The target is a pentatricopeptide repeat-containing protein from Rotaria.

Target sequence: MLLFKINSYSIYRFQRLVSLYQKNNEILSISSSMKLNAALKKLLDSKQYKEALDLFDQKFEICTDFTIDMAIKACTMSNDYKRGFNIQKRLSSNSLNNPFIQVSLIRLYMQYGDVDSATRLFSSTAKKSNYIYTAMFKG

Starting nanobody, numbered sequentially along the chain: QLQLVESGGGLVQAGGSMRLSCAASGTFEIILMGWHRQAPGKQRELVAKIFFKSITYDDSVKGRFTISRDNTKNTVYLQMNSLKVEDTAVYYCAARTLDNPLENYWGQGTQVTVSS

All structures here are computed models, and all binding outcomes are predictions from them, not measurements.

The first candidate carries the binder edits p.Glu29Leu, p.Phe52Arg and p.Leu98Ile. Predicted affinity falls far below that of the starting design, which remains the reference. Originally, Glu29 forms a salt bridge with target Lys59, while Phe52 and Leu98 both touch target Leu55. Losing the charge pair or placing arginine beside leucine could hurt, but the variant has no reliable pose to confirm either.

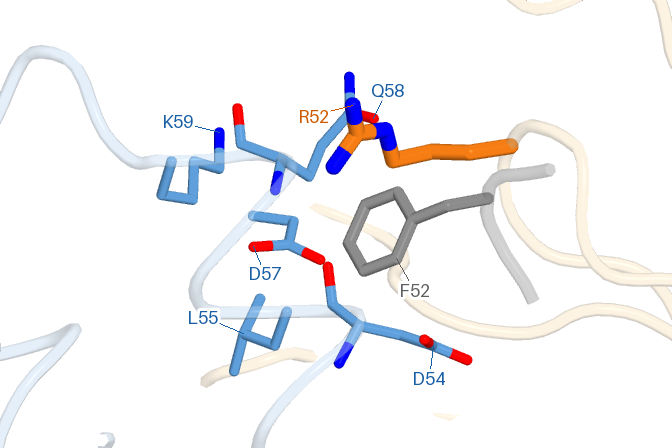
Binder edit p.Phe52Arg overlaid on the reference pose, with the old side chain gray, the new one orange and target residues, including Asp54, Leu55 and Gln58, blue. Dashes in these pictures mark polar contacts in a single prediction; the text goes by what most predictions agree on, which may be fewer bonds.

According to the structural model, p.Pro101Gln greatly decreases binding. The proline, in the binder's CDR3 loop, rests against target Ala39, Lys42 and Leu43, whereas the glutamine variant cannot be placed confidently. A flexible, polar residue probably suits this helical surface less well than a compact ring.

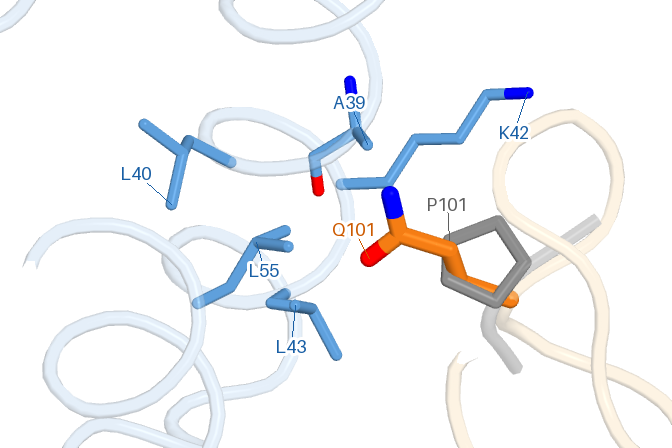
Edit p.Pro101Gln overlaid on the reference pose, near target Ala39, Lys42 and Leu43.

Once p.Glu29Gly, p.Arg96Asn and p.Leu102Arg are introduced, the nanobody is predicted to bind far more weakly. Glycine cannot keep the bridge to target Lys59, and Arg102 would bring positive charge to where leucine meets target Lys42, Leu43 and Ser46. Binder Arg96 only grazes target Gln48 beforehand. With the new pose uncertain, no single cause stands out.

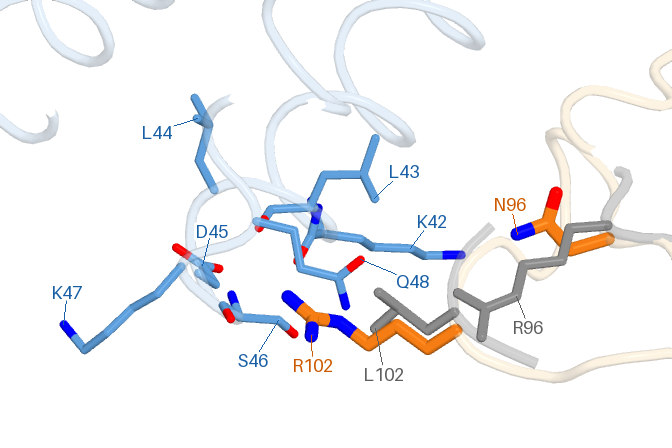
Edits p.Leu102Arg and p.Arg96Asn overlaid on the reference pose, near target Lys42, Leu43, Ser46 and Gln48.

Predicted affinity for the p.Leu98Phe, p.Asp99Gly and p.Leu102Tyr candidate drops steeply. In the reference, both leucines lie against the target and Asp99 makes a backbone hydrogen bond with target Lys42. Bulky rings might crowd the surface while glycine loosens CDR3, though no dependable pose emerges.

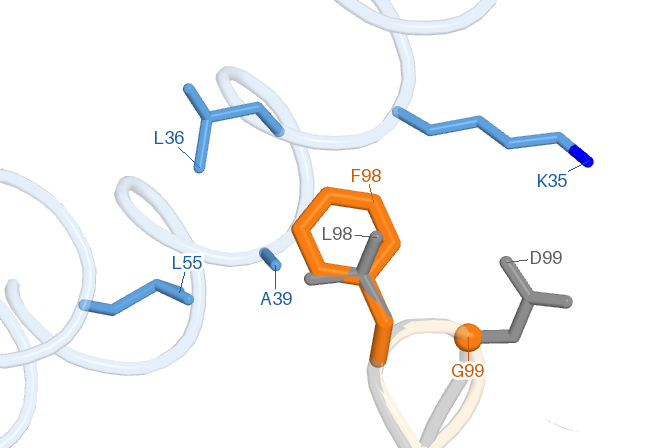
Edits p.Leu98Phe and p.Asp99Gly overlaid on the reference pose, near target Lys35, Ala39 and Leu55.

In the model, p.Ile31Met decreases binding. This CDR1 isoleucine only brushes target Leu55, and the methionine variant's placement is uncertain. So light a contact does not explain the loss.

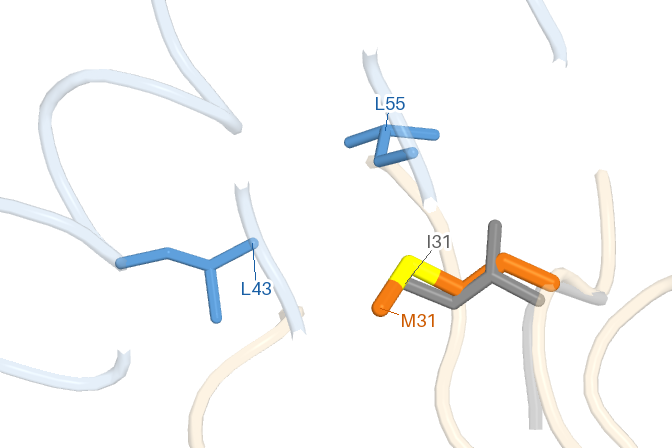
Edit p.Ile31Met beside target Leu43 and Leu55.

With p.Leu102Val, the starting design becomes a tighter predicted binder, and this candidate is the new reference. Valine touches the same target residues as leucine, Lys42, Leu43 and Ser46, while binder Arg96 gains a hydrogen bond to target Gln48. The shorter hydrophobic side chain may let CDR3 settle more favorably.

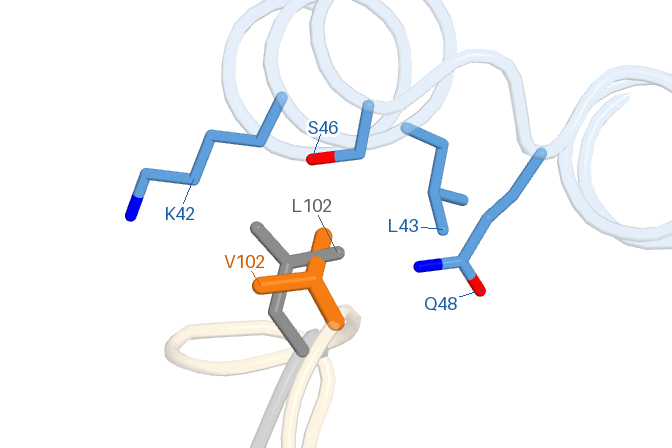
Edit p.Leu102Val among target Lys42, Leu43, Ser46 and Gln48.

Predicted affinity for the candidate adding p.Phe52Leu and p.Ser54Arg in CDR2 goes up, and both edits join the reference. Leu52 keeps the contacts with target Leu55 and Gln58 and also reaches target Asp54. Where serine only skims target Lys50, binder Arg54 lies against it and forms a salt bridge with target Asp54. These gains may outweigh the arginine's closeness to the positive target residues Lys50 and Arg83, but neither edit can be credited alone.

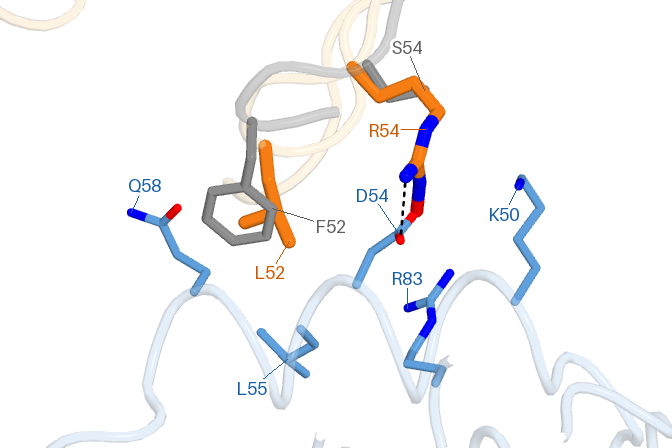
Edits p.Phe52Leu and p.Ser54Arg with target Lys50, Asp54, Leu55, Gln58 and Arg83.

According to the model, p.Glu29Asp with p.Arg54Leu sharply decreases binding. Both positions lose salt bridges: the shorter Asp29 gives up target Lys59 and merely grazes target Lys35, while Leu54 touches target Asp54 without pairing with its charge. New backbone hydrogen bonds linking binder Phe51 and Lys53 to target Gln58 apparently cannot compensate.

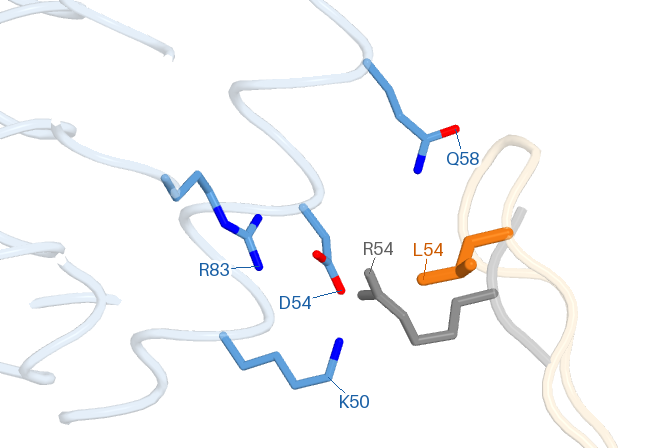
Edit p.Arg54Leu near target Lys50, Asp54, Gln58 and Arg83.

Once p.Phe51His, p.Pro101Phe and p.Val102Asn are introduced, the nanobody is expected to be a much weaker binder. Reference Phe51 lies against target Glu51 and Asp54, while Pro101 and Val102 cover target Lys42 and Leu43. Added bulk and polarity could spoil these fits, although the variant's pose is unresolved.

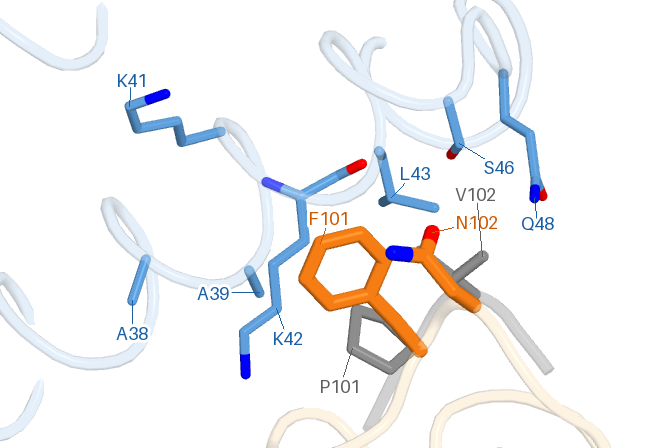
Edits p.Pro101Phe and p.Val102Asn overlaid on the reference pose, near target Ala39, Lys42, Leu43 and Ser46.

Computed affinity for the p.Phe51Leu, p.Arg96Leu and p.Leu98Trp candidate goes far down. The edits remove the ring at binder position 51 and the arginine that bonds to target Gln48, and put a large indole where leucine meets target Ala39 and Leu55. Any of these could matter, and there is no trustworthy pose to distinguish them.

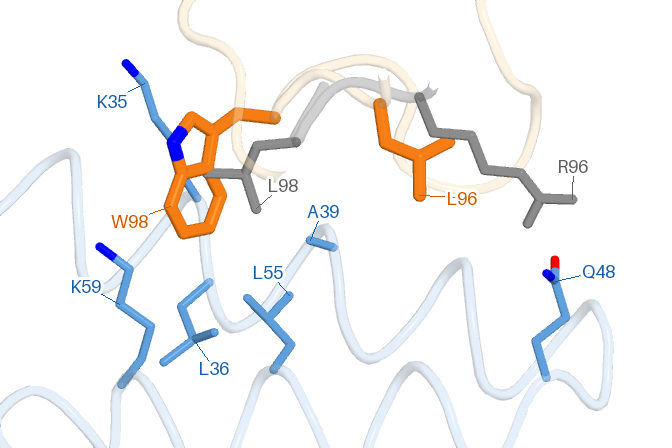
Edits p.Leu98Trp and p.Arg96Leu with target Ala39, Gln48 and Leu55.

The model indicates that p.Phe51Met, p.Leu52Phe and p.Pro101Leu together greatly decrease binding. The candidate cannot be positioned reliably. Since Phe52 is accommodated in earlier references, suspicion falls more on losing the binder's Phe51 and Pro101 rings, though neither change is isolated.

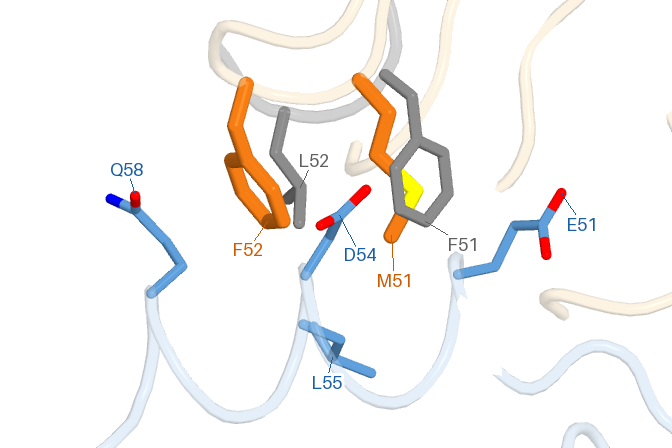
Edits p.Leu52Phe and p.Phe51Met with target Glu51, Asp54, Leu55 and Gln58.

With p.Leu52Phe, p.Arg54Ser and p.Pro101Val, the nanobody becomes a far weaker predicted binder. Reverting CDR2 removes the salt bridge to target Asp54. Val101 still touches target Ala39 and Leu43 but not Lys42, and its neighbors lose contacts too: Leu98 with target Ala39, Asp99 with target Lys42, and Val102 with target Ser46. This suggests that proline helps shape the whole loop.

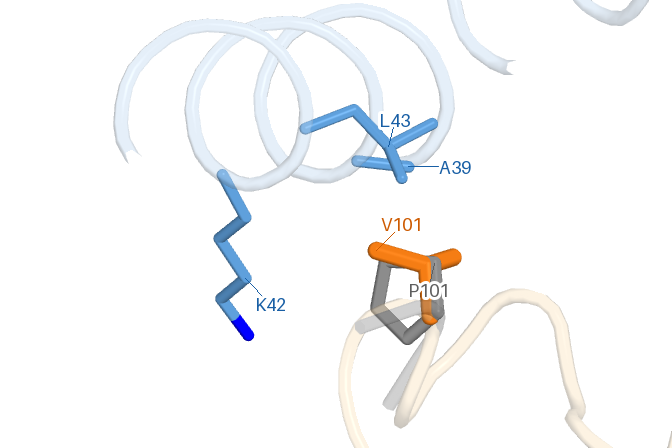
Edit p.Pro101Val against target Ala39, Lys42 and Leu43.

Predicted affinity for the p.Lys53Ser and p.Val102His candidate goes down. Ser53 scarcely reaches target Gln58, which the lysine rests against. His102 retains valine's contact with target Ser46 and backbone hydrogen bond to target Gln48, but leaves target Lys42 and Leu43. Reduced packing at either site is a plausible cause.

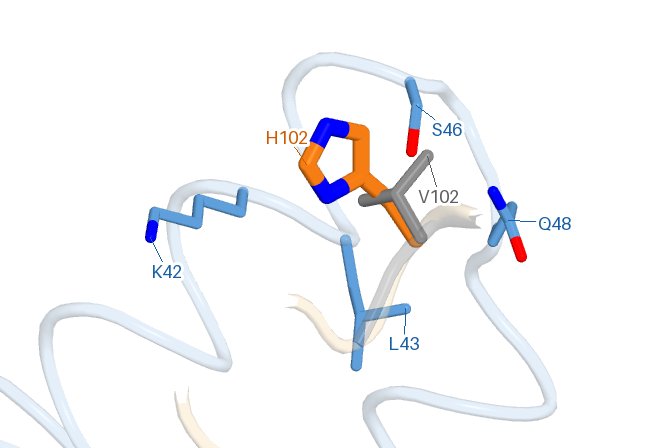
Edit p.Val102His near target Lys42, Leu43, Ser46 and Gln48.

According to the model, p.Phe51Thr with p.Arg96Lys decreases binding. Threonine loses the ring's contacts with target Glu51 and Asp54, and lysine, although still positive, loses the hydrogen bond to target Gln48. Nearby contacts shift, with binder Ile31 replacing Leu52 against target Leu55, seemingly without making up the deficit.

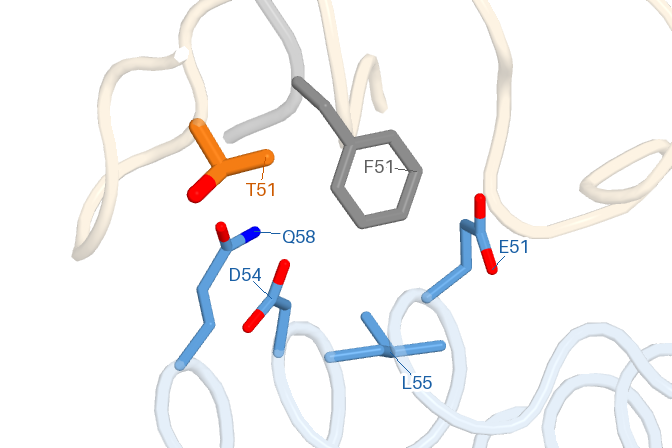
Edit p.Phe51Thr near target Glu51, Asp54, Leu55 and Gln58.

Once p.Glu29Trp, p.Phe51His and p.Leu52Lys are introduced, predicted binding becomes much weaker. Tryptophan cannot form the salt bridge to target Lys59, histidine is more polar than phenylalanine, and lysine would bring charge beside target Leu55. These remain possible explanations, since the model finds no convincing pose.

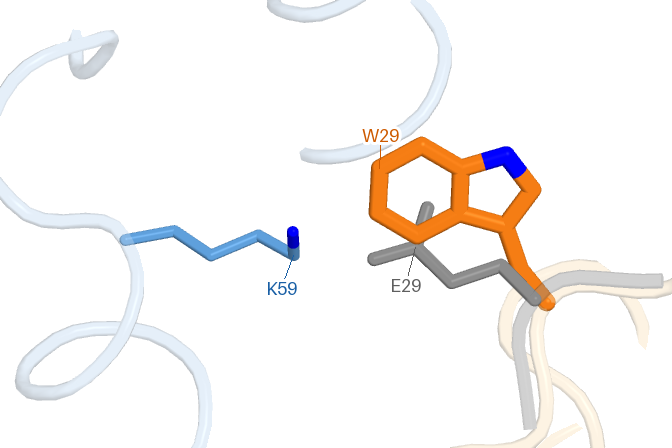
Edit p.Glu29Trp overlaid on the reference pose, beside target Lys59.

Predicted affinity for the p.Phe28Leu, p.Leu32Gln and p.Asp99Glu candidate goes up, and all three edits are kept. Glu99, one methylene longer than aspartate, preserves the backbone hydrogen bond to target Lys42 and adds a salt bridge with target Lys35. Binder Leu98 also gains contact with target Lys59. Neither CDR1 position touches the target steadily before or after, so the new bridge is a likely contributor, though indirect effects from CDR1 cannot be excluded.

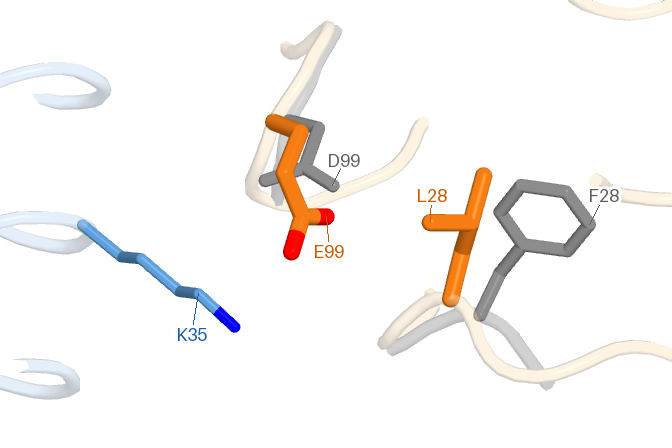
Edits p.Asp99Glu and p.Phe28Leu with target Lys35.

The best design overall combines p.Phe28Leu, p.Leu32Gln, p.Phe52Leu, p.Ser54Arg, p.Asp99Glu and p.Leu102Val. Its interface is modeled with confidence, and it is predicted to bind far better than the starting nanobody.

Final sequence: QLQLVESGGGLVQAGGSMRLSCAASGTLEIIQMGWHRQAPGKQRELVAKIFLKRITYDDSVKGRFTISRDNTKNTVYLQMNSLKVEDTAVYYCAARTLENPVENYWGQGTQVTVSS

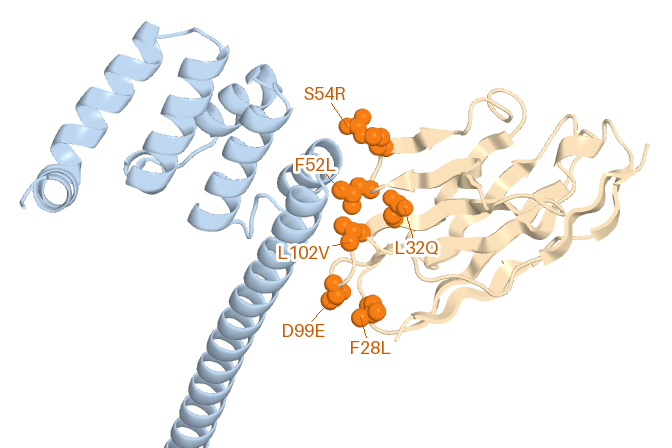
The final complex, with the target pale blue, the binder pale orange and side chains that differ from the start as orange spheres.

Against this largely helical site, the predictions favor compact hydrophobic contacts accompanied by salt bridges. In the binder's CDR3, they favor Pro101 on target Ala39, Lys42 and Leu43, a small valine beside it at 102, and Leu98 reaching target Ala39 and Leu55. In CDR2, they favor aromatic Phe51 against target Glu51 and Asp54, and aliphatic Leu52 against target Leu55 and Gln58. The preferred charged residues are long ones: binder Glu29 for target Lys59, binder Glu99 for target Lys35, and binder Arg54 for target Asp54. Binder Arg96 is also retained and can hydrogen-bond to target Gln48.

The predictions disfavor replacing Pro101, putting methionine at binder position 31, removing the salt bridges, giving up Phe51, or placing aromatic rings at 98, positive charge at 52, or large or polar residues at 102. Only p.Pro101Gln, p.Ile31Met and p.Leu102Val are examined alone, so the other preferences are inferred from combined edits.